The target was a Knr4/Smi1-like domain-containing protein from Mycobacteriaceae, possibly a single domain of it. Its binding site combined one face of the N-terminal helix with neighboring strands, helices and loops, placing acidic side chains beside a hydrophobic patch.

Target sequence: MAVIESAARLFELLSAGGDEFTRYLRPGLSTQRMEDLLGRAGLPQPPPDVCEFYGAFNLVPGYQYELDQPSFYGIYWLLSFEDALAEWDYRRSNDYAEPPWQDAFPFLQEDGNVFLVETEADENGNHRVINDFLGDIPTATFSNLATMFDTFTEWLSSGALPAGHGRVPGYYEGDQQHVYEIAARLNPGIPYWEELLSQQRDTI

The starting binder was a nanobody: QVQLQESGGGLVQPGGSLRLSCAASGTILSDTVIGWYRQAPGKERELVASILLRGLKMYAESVEGRFTISRDNVKNTLYLQMNSLKPEDTAMYYCRDFTSDSWGQGTQVTVSS

Co-folded model of the target and the binder:
């Protein structure tokens, strides 16, 4: 499923619930503009899914710093391409993570916490989405950007998460079993959600 | 096969208006992300307006408030209403269906006194 179609479905669902996030959406960047920005920063080519997304959509740079706005997903903001490049450059220069994570593309962020898109595709051709939360081991959470957006959409449309009021609530704010079952189904080969289902069935 | 055909370009004075059309076949525009690009001489194409599956619209800052994107689902046609045109709006205008990655051949808009 193409990342553009998956993102578009989510953004329209969010817009119907409120325009707090979607007011910051902008048309995507040209290929030349993205190449110019990468070249000025001395950065390599981003993963294909990332380039596809930012070719269709962008956000107002810095929007997360200048307004008292809800985050996009849980505590995380969706970065503009410009802000993502600034963060990517910072992470590569400052050795915050072991390889290969220092080269992975930061897509969602809250302070030093990021969701990354893997530079290398896995055996199924997926550039996985990795949750790199400070203090934890970086963990694959979604099969790719398209399945991440599809997961958010199904969480909201199924009622597994509460009404988001123009954003995606964190997975922990919903019906836990329903949230985990949807994510596991939509992200085959990602053990994270099945592990959470197993823990939930145990008395903790 | 997806086919897109733009029309409605022309020569207009600053402050004038034009309405561009993009007739589509081989795809259903209400089921896709679709938008208008423009390309000025010596520049790369830039996305100036897009409309999503259920009608969410986005505009480049340079055209917001002056251009309106719309879609007629009966005619399967995308429109761009361009008001208060400026010389810097001079470009070849293209529609693109993001789902099929299909482009039209373009229609020229020239804004000059």
């Amino acid at each position: 499923m193409a990342v553009i179609e998956s993102a578009a479905r989510l953004f329209e669902l969010l817009s119907a619930g409120g325009d707090e996030f979607t007011r910051y959406l902008r048309p995507g960047l040209s290929t030349q503009r993205m190449e110019d920005l990468l070249g000025r920063a001395g950065l390599p080519q981003p993963p294909p899914d990332v380039c596809e997304f930012y070719g269709a959509f962008n956000l107002v740079p810095g929007y997360q710093y200048e307004l008292d706005q809800p985050s996009f997903y849980g505590i995380y903001w969706l970065l503009s391409f410009e802000d993502a490049l600034a963060e990517w450059d910072y992470r590569r220069s400052n050795d915050y993570a072991e390889p290969p994570w220092q080269d992975a593309f930061p897509f969602l962020q809250e302070d030093g916490n990021v969701f990354l898109v893997e530079t290398e595709a896995d055996e199924n051709g997926n550039h996985r989405v990795i949750n790199d939360f400070l203090g934890d081991i970086p963990t694959a959470t979604f099969s790719n950007l398209a399945t991440m957006f599809d997961t958010f959409t199904e969480w909201l449309s199924s009622g597994a998460l509460p009404a988001g009021h123009g954003r995606v609530p964190g997975y922990y704010e919903g019906d836990q079993q329903h949230v985990y079952e949807i994510a596991a189904r939509l992200n085959p080969g990602i053990p994270y959600w099945e592990e959470l289902l197993s823990q939930q069935r145990d008395t903790i | 096969q997806v086919q897109l055909q733009e029309s409605g370009g022309g020569l207009v004075q600053p402050g004038g208006s034009l309405r561009l059309s993009c007739a589509a076949s081989g795809t259903i525009l209400s089921d896709t992300v679709i938008g208008w690009y423009r390309q000025a001489p010596g520049k790369e194409r830039e996305l100036v307006a897009s409309i999503l599956l259920r009608g969410l619209k986005m505009y480049a800052e340079s055209v917001e408030g002056r251009f309106t994107i719309s879609r007629d689902n009966v005619k399967n046609t995308l429109y761009l209403q361009m008001n208060s045109l400026k010389p810097e709006d001079t470009a070849m205008y293209y529609c693109r269906d993001f789902t099929s990655d299909s482009w039209g051949q373009g229609t020229q808009v020239t804004v000059s006194s």

Residues are numbered sequentially along each chain, without an antibody numbering scheme. Every structure and outcome here was computed, and none was measured.

In the starting model, the binder's CDR2 loop made most of the contacts. Its L52, L56 and M58 lay across the target's helix and strands, while the backbone of residues 53 to 56 formed hydrogen bonds to target E12. Binder V33 in CDR1 and F98 in CDR3 both met target I4. From the framework, L47 rested on target P27, and E44 on target S30 and Q32. Each mutant was built on, and compared with, the best design so far, called the baseline.

The substitution T99N replaced a CDR3 threonine that lay against target E5 and hydrogen-bonded to it. The calculation was essentially indifferent, and threonine was retained. Asparagine made the same kinds of contact with E5, suggesting that either small polar side chain could serve this carboxylate.

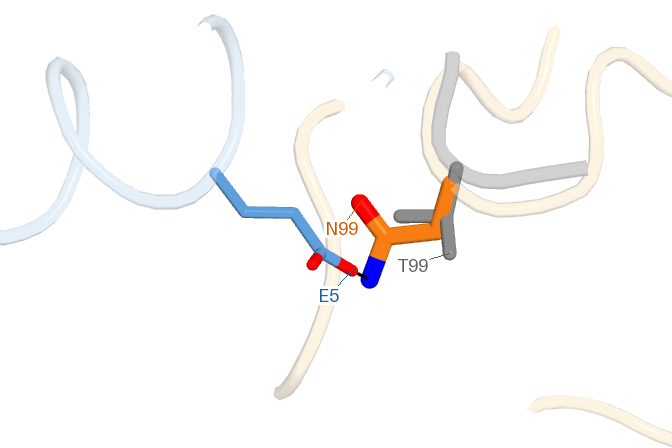
T99N is shown beside target E5, with the old side chain in gray, the new one in orange and the target in blue. Only one of the repeated predictions is pictured each time, with dashes for its possible hydrogen bonds; the discussion ignores those that don't recur across predictions.

In CDR2, L56I altered a leucine that touched target F11, E12 and S15 and bonded to E12 through its backbone. The mutant was a far poorer predicted binder. Isoleucine nevertheless kept all these contacts, while binder L52 gained one with target F11 and binder L53 one with target A8. Branching nearer the backbone may have strained the loop, but the contacts themselves did not explain the loss.

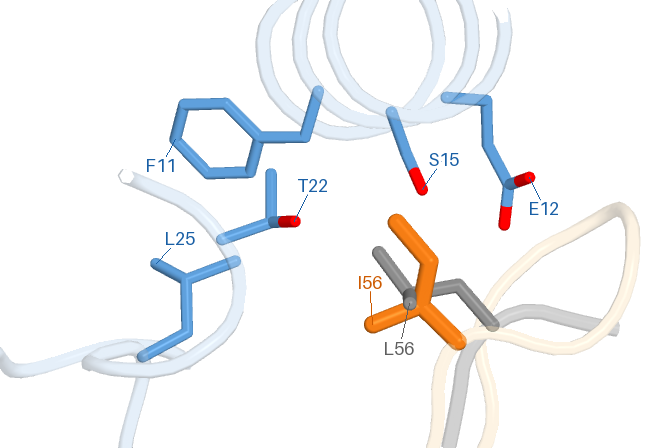
L56I is shown with target F11, E12, S15, T22 and L25.

R54N exchanged a CDR2 arginine that leaned on target E12 and also formed a backbone hydrogen bond to it. This was predicted to weaken binding greatly. The mutant could not be placed reliably on the target, so its contacts were unknown. A long, positively charged side chain plausibly complemented the glutamate in a way that short, neutral asparagine could not.

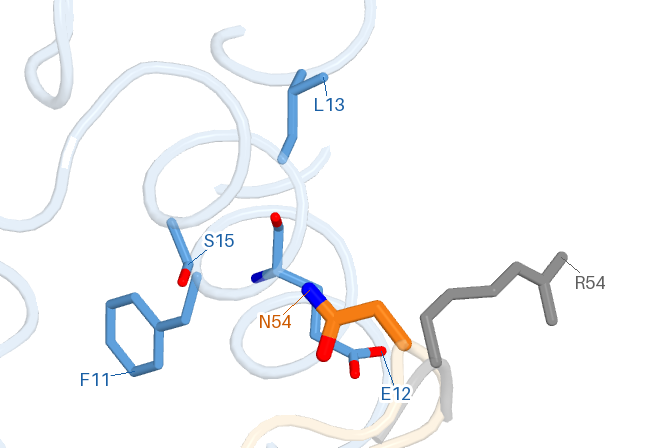
R54N is overlaid on the baseline pose, near target F11, E12, L13 and S15.

Binder L52 sat between A8 and E12 of the target helix and the strand residue F57, and L52Y put an aromatic ring there. The calculation strongly disfavored it. No dependable arrangement of the complex emerged. Tyrosine was probably too large and rigid for the space between helix and strand.

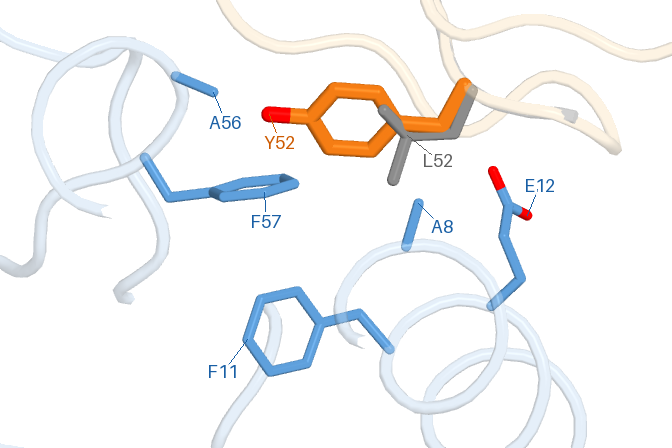
L52Y appears among target A8, F11, E12, A56 and F57.

L52N gave the same position, against target A8, E12 and F57, an amide of roughly leucine's size. This mutant was far inferior by the score, and its position on the target was uncertain. Since bulk had changed little, polarity was the likelier cause: an amide pressed against alanine and phenylalanine gives up water with little in return.

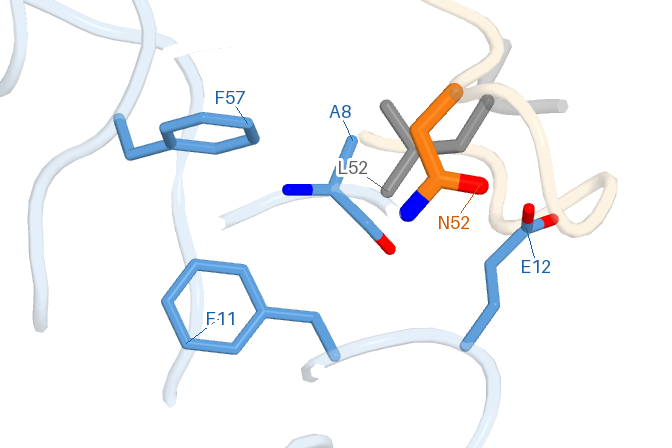
L52N is superimposed on the baseline pose, with target A8, F11, E12 and F57.

In CDR3, F98H changed the phenylalanine that covered target I4 and A56. The modelled interface deteriorated sharply, and no trustworthy binding geometry remained. Histidine preserves a flat ring but is smaller and more polar, so these aliphatic target residues seemed to need a hydrophobic partner, with aromaticity alone insufficient.

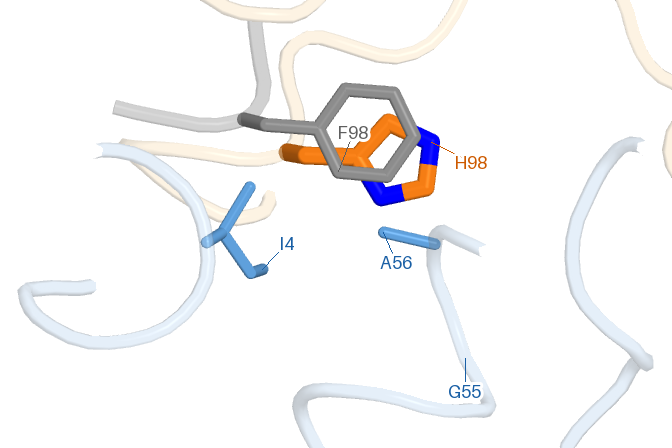
F98H is drawn with target I4, G55 and A56.

With L52S, the binder leucine spanning target A8, E12 and F57 became a small hydroxyl-bearing residue. Predicted binding was much weaker. The model offered no reliable placement, but serine presumably lacked both the reach and the nonpolar surface to bridge helix and strand.

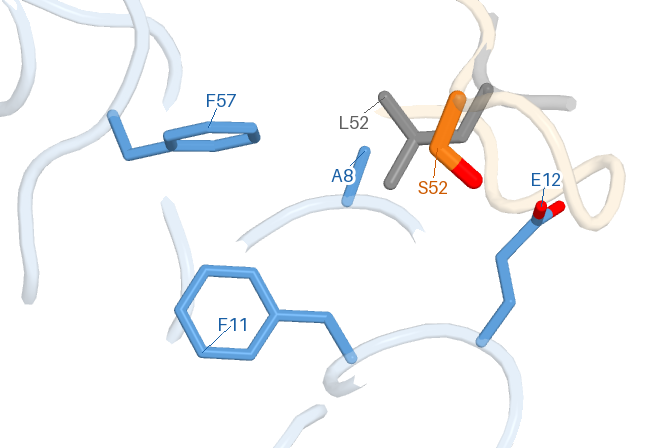
L52S is laid onto the baseline pose beside target A8, F11, E12 and F57.

G55I added a branched side chain to the binder's CDR2 glycine, whose contact had been a backbone hydrogen bond to target E12. The result was a poorer predicted binder. That bond survived, and binder L52 and L53 gained contacts with target F11 and A8, respectively, but the backbone bond from L53 to E12 was lost. Glycine may have allowed a turn geometry that isoleucine distorted.

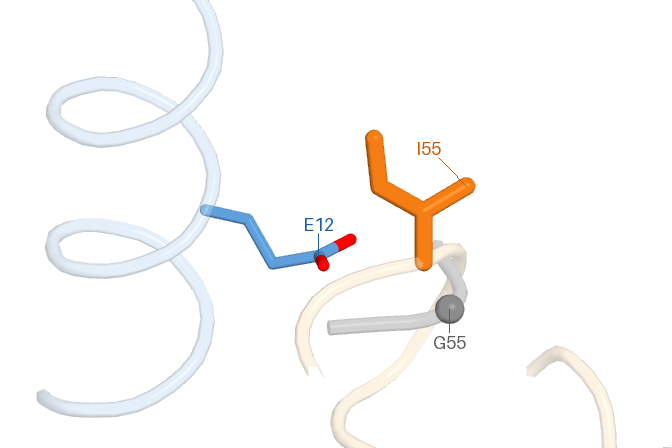
The binder substitution G55I is shown next to target E12.

At the end of CDR2, M58L replaced a methionine lying on the target's strand residues L25, R26, P27 and F57. The modelled interface improved, and this mutant became the baseline. Leucine kept the same partners, while framework L47 gained a contact with target A56. A more compact hydrophobic side chain with fewer rotatable bonds may have fitted this surface at less cost and let the neighboring framework settle closer.

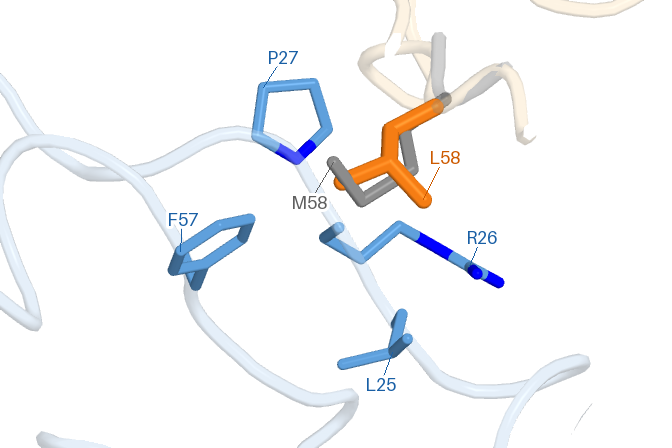
M58L is shown against target L25, R26, P27 and F57.

On the baseline carrying M58L, L52I shifted the branch point of the side chain that met target A8, E12 and F57. The change was disfavored by the calculation. Isoleucine still touched A8 and F57 but no longer E12. Binder L53 came to rest on A8 and E12, yet both L53 and L56 lost their backbone bonds to E12, and binder L47 parted from target A56. Position 52 apparently depended on leucine's shape as well as its hydrophobicity.

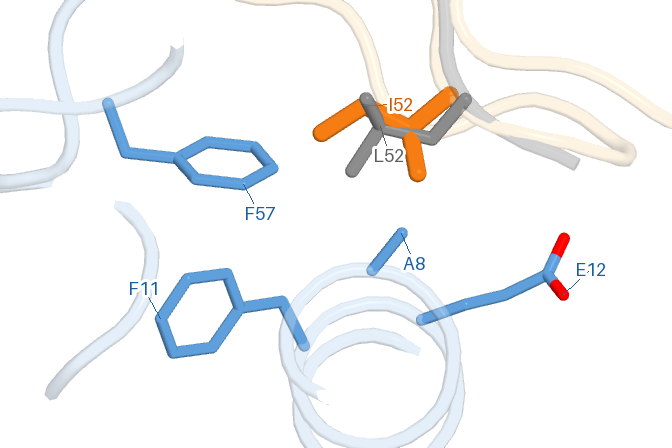
L52I is drawn among target A8, F11, E12 and F57.

L52H introduced an imidazole where the binder's leucine contacted target A8, E12 and F57. By the score, the mutant was greatly inferior to the baseline. It had no well-defined bound arrangement. Histidine probably combined two liabilities suggested by earlier substitutions here, a rigid ring and polar atoms facing a largely nonpolar surface.

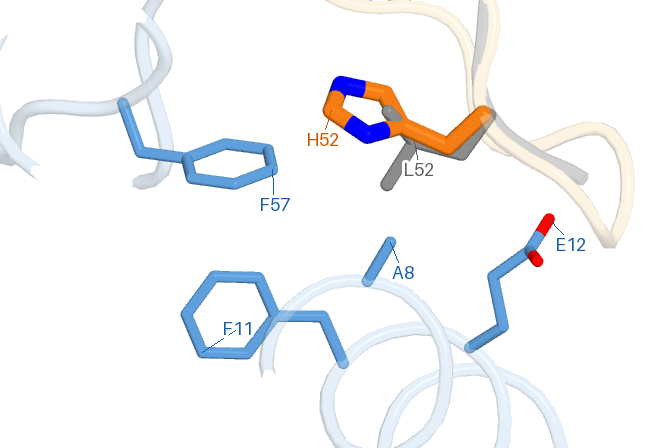
L52H is overlaid on the baseline pose, with target A8, F11, E12 and F57.

G55I was then made in the presence of M58L, again replacing the binder glycine whose backbone bonded to target E12. It was predicted to weaken binding. As before, isoleucine kept that bond, binder L52 and L53 reached target F11 and A8, and L53 lost its backbone bond to E12. In addition, binder R54 no longer nestled against E12, nor binder T99 against target E5. The recurrence supported a local preference for glycine, which extra nonpolar contacts did not outweigh.

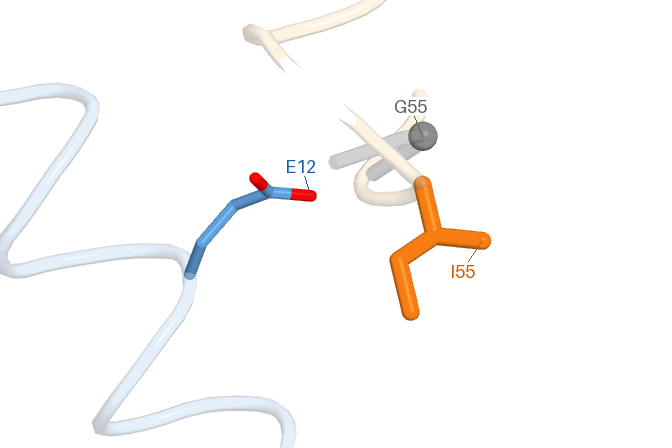
The binder substitution G55I is drawn with target E12.

T99Y placed a large aromatic residue at the CDR3 position where threonine touched and hydrogen-bonded to target E5. The modelled interface deteriorated. Tyrosine lay against E5 without forming the bond, and binder L47 lost its contact with target A56. Given that asparagine had been tolerated, the position seemed to suit a hydrogen-bonding group close to the backbone, whereas tyrosine holds its hydroxyl much farther out.

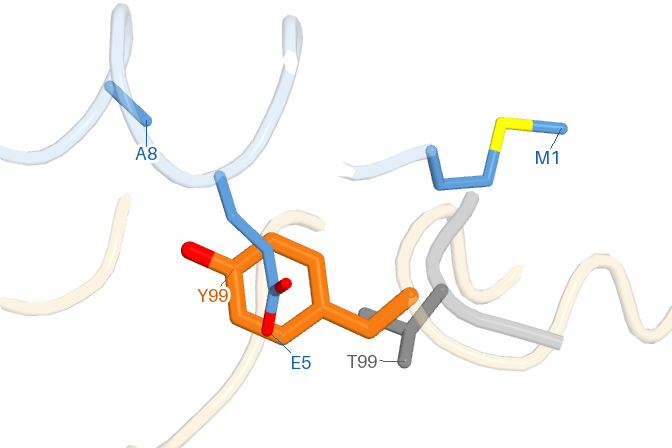
T99Y appears with target M1, E5 and A8.

L53P substituted proline for a CDR2 leucine that, in the baseline, touched target R9 and made a backbone hydrogen bond to E12. The calculation favored this mutant, and L53P joined M58L in the baseline. Proline, which has no backbone NH to donate, only grazed target A8 and E12. Close contacts between binder L47 and target A56, and between binder T99 and target E5, also disappeared. The contacts therefore did not account for the gain. One possibility is that proline's restricted backbone held the loop in a shape suited to the helix.

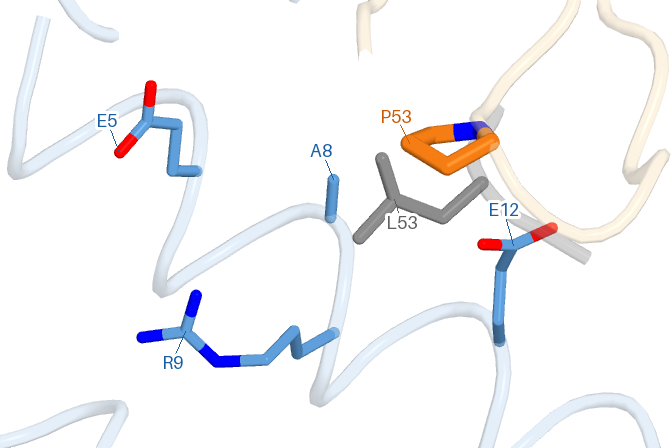
L53P is shown near target E5, A8, R9 and E12.

F98K put a flexible, charged side chain in place of the CDR3 ring that rested on target I4 and A56. The mutant was a much poorer predicted binder. Lysine kept the A56 contact and formed a hydrogen bond to the backbone of target G55, but it lost I4. Together with the histidine result, this suggested that hydrophobic coverage was worth more here than an added polar bond.

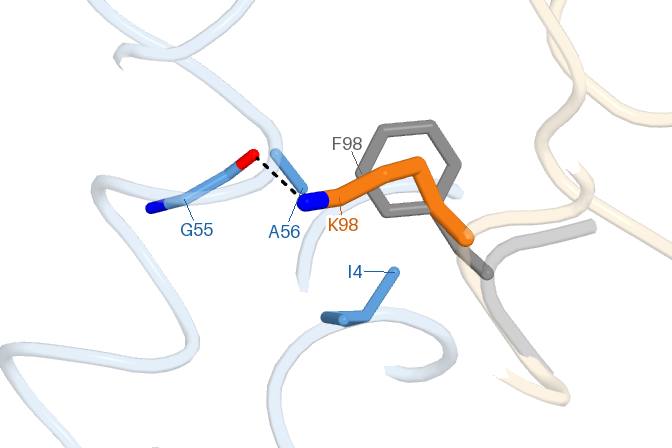
F98K is shown beside target I4, G55 and A56.

L52I was made again, now next to binder P53, where the leucine still met target A8, E12 and F57. The substitution was heavily disfavored by the calculation. This time isoleucine retained all those partners, so the lost E12 contact seen earlier could not be a general explanation. A side chain branched near the backbone may have been harder still to accommodate beside a rigid proline.

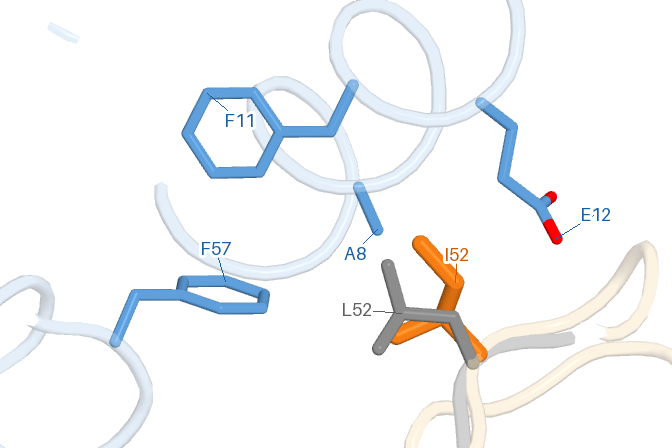
L52I is shown with target A8, F11, E12 and F57.

The best design overall carried L53P/M58L. It was far superior to the starting nanobody by the score, and its interface was predicted with confidence.

Final sequence: QVQLQESGGGLVQPGGSLRLSCAASGTILSDTVIGWYRQAPGKERELVASILPRGLKLYAESVEGRFTISRDNVKNTLYLQMNSLKPEDTAMYYCRDFTSDSWGQGTQVTVSS

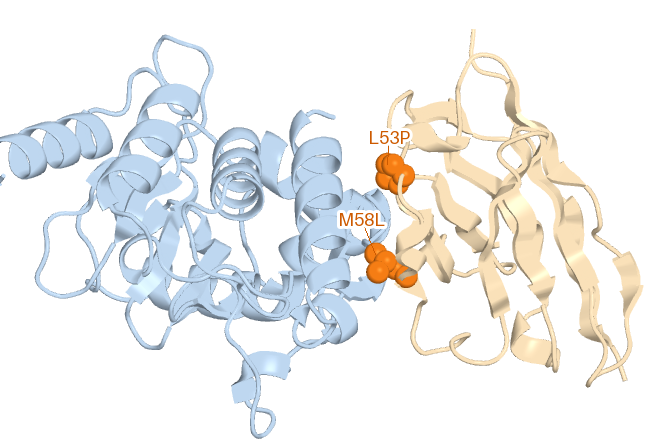
The whole final complex is shown with the target in pale blue, the binder in pale orange and the side chains changed by L53P/M58L as orange spheres.

For this target, the predictions favored a CDR2 loop that offered backbone hydrogen bonds to target E12 from binder R54, G55 and L56, with precisely shaped hydrophobic residues around them. Leucine was preferred at binder position 52, between target A8 and F57, at 56, against target F11 and S15, and at 58, on the strands. Arginine at 54 and glycine at 55 outperformed the replacement tried at each, and proline was favored at 53 despite its slight contact. In CDR3, the preference was for phenylalanine at 98, over target I4 and A56, and a small polar residue at 99. Binder V33, E44 and L47 also touched the target but were never varied, so the effect of E44 lying near the like-charged target D36 in the final model remained unknown.

The changes to avoid, according to the predictions, were polar or aromatic residues at binder position 52, isoleucine at 52, 55 or 56, asparagine at 54, polar or charged residues at 98, and a bulky ring at 99. Additional contacts alone were a poor guide to predicted binding, which appeared to depend more on side-chain shape and on the fit of the loop around target E12.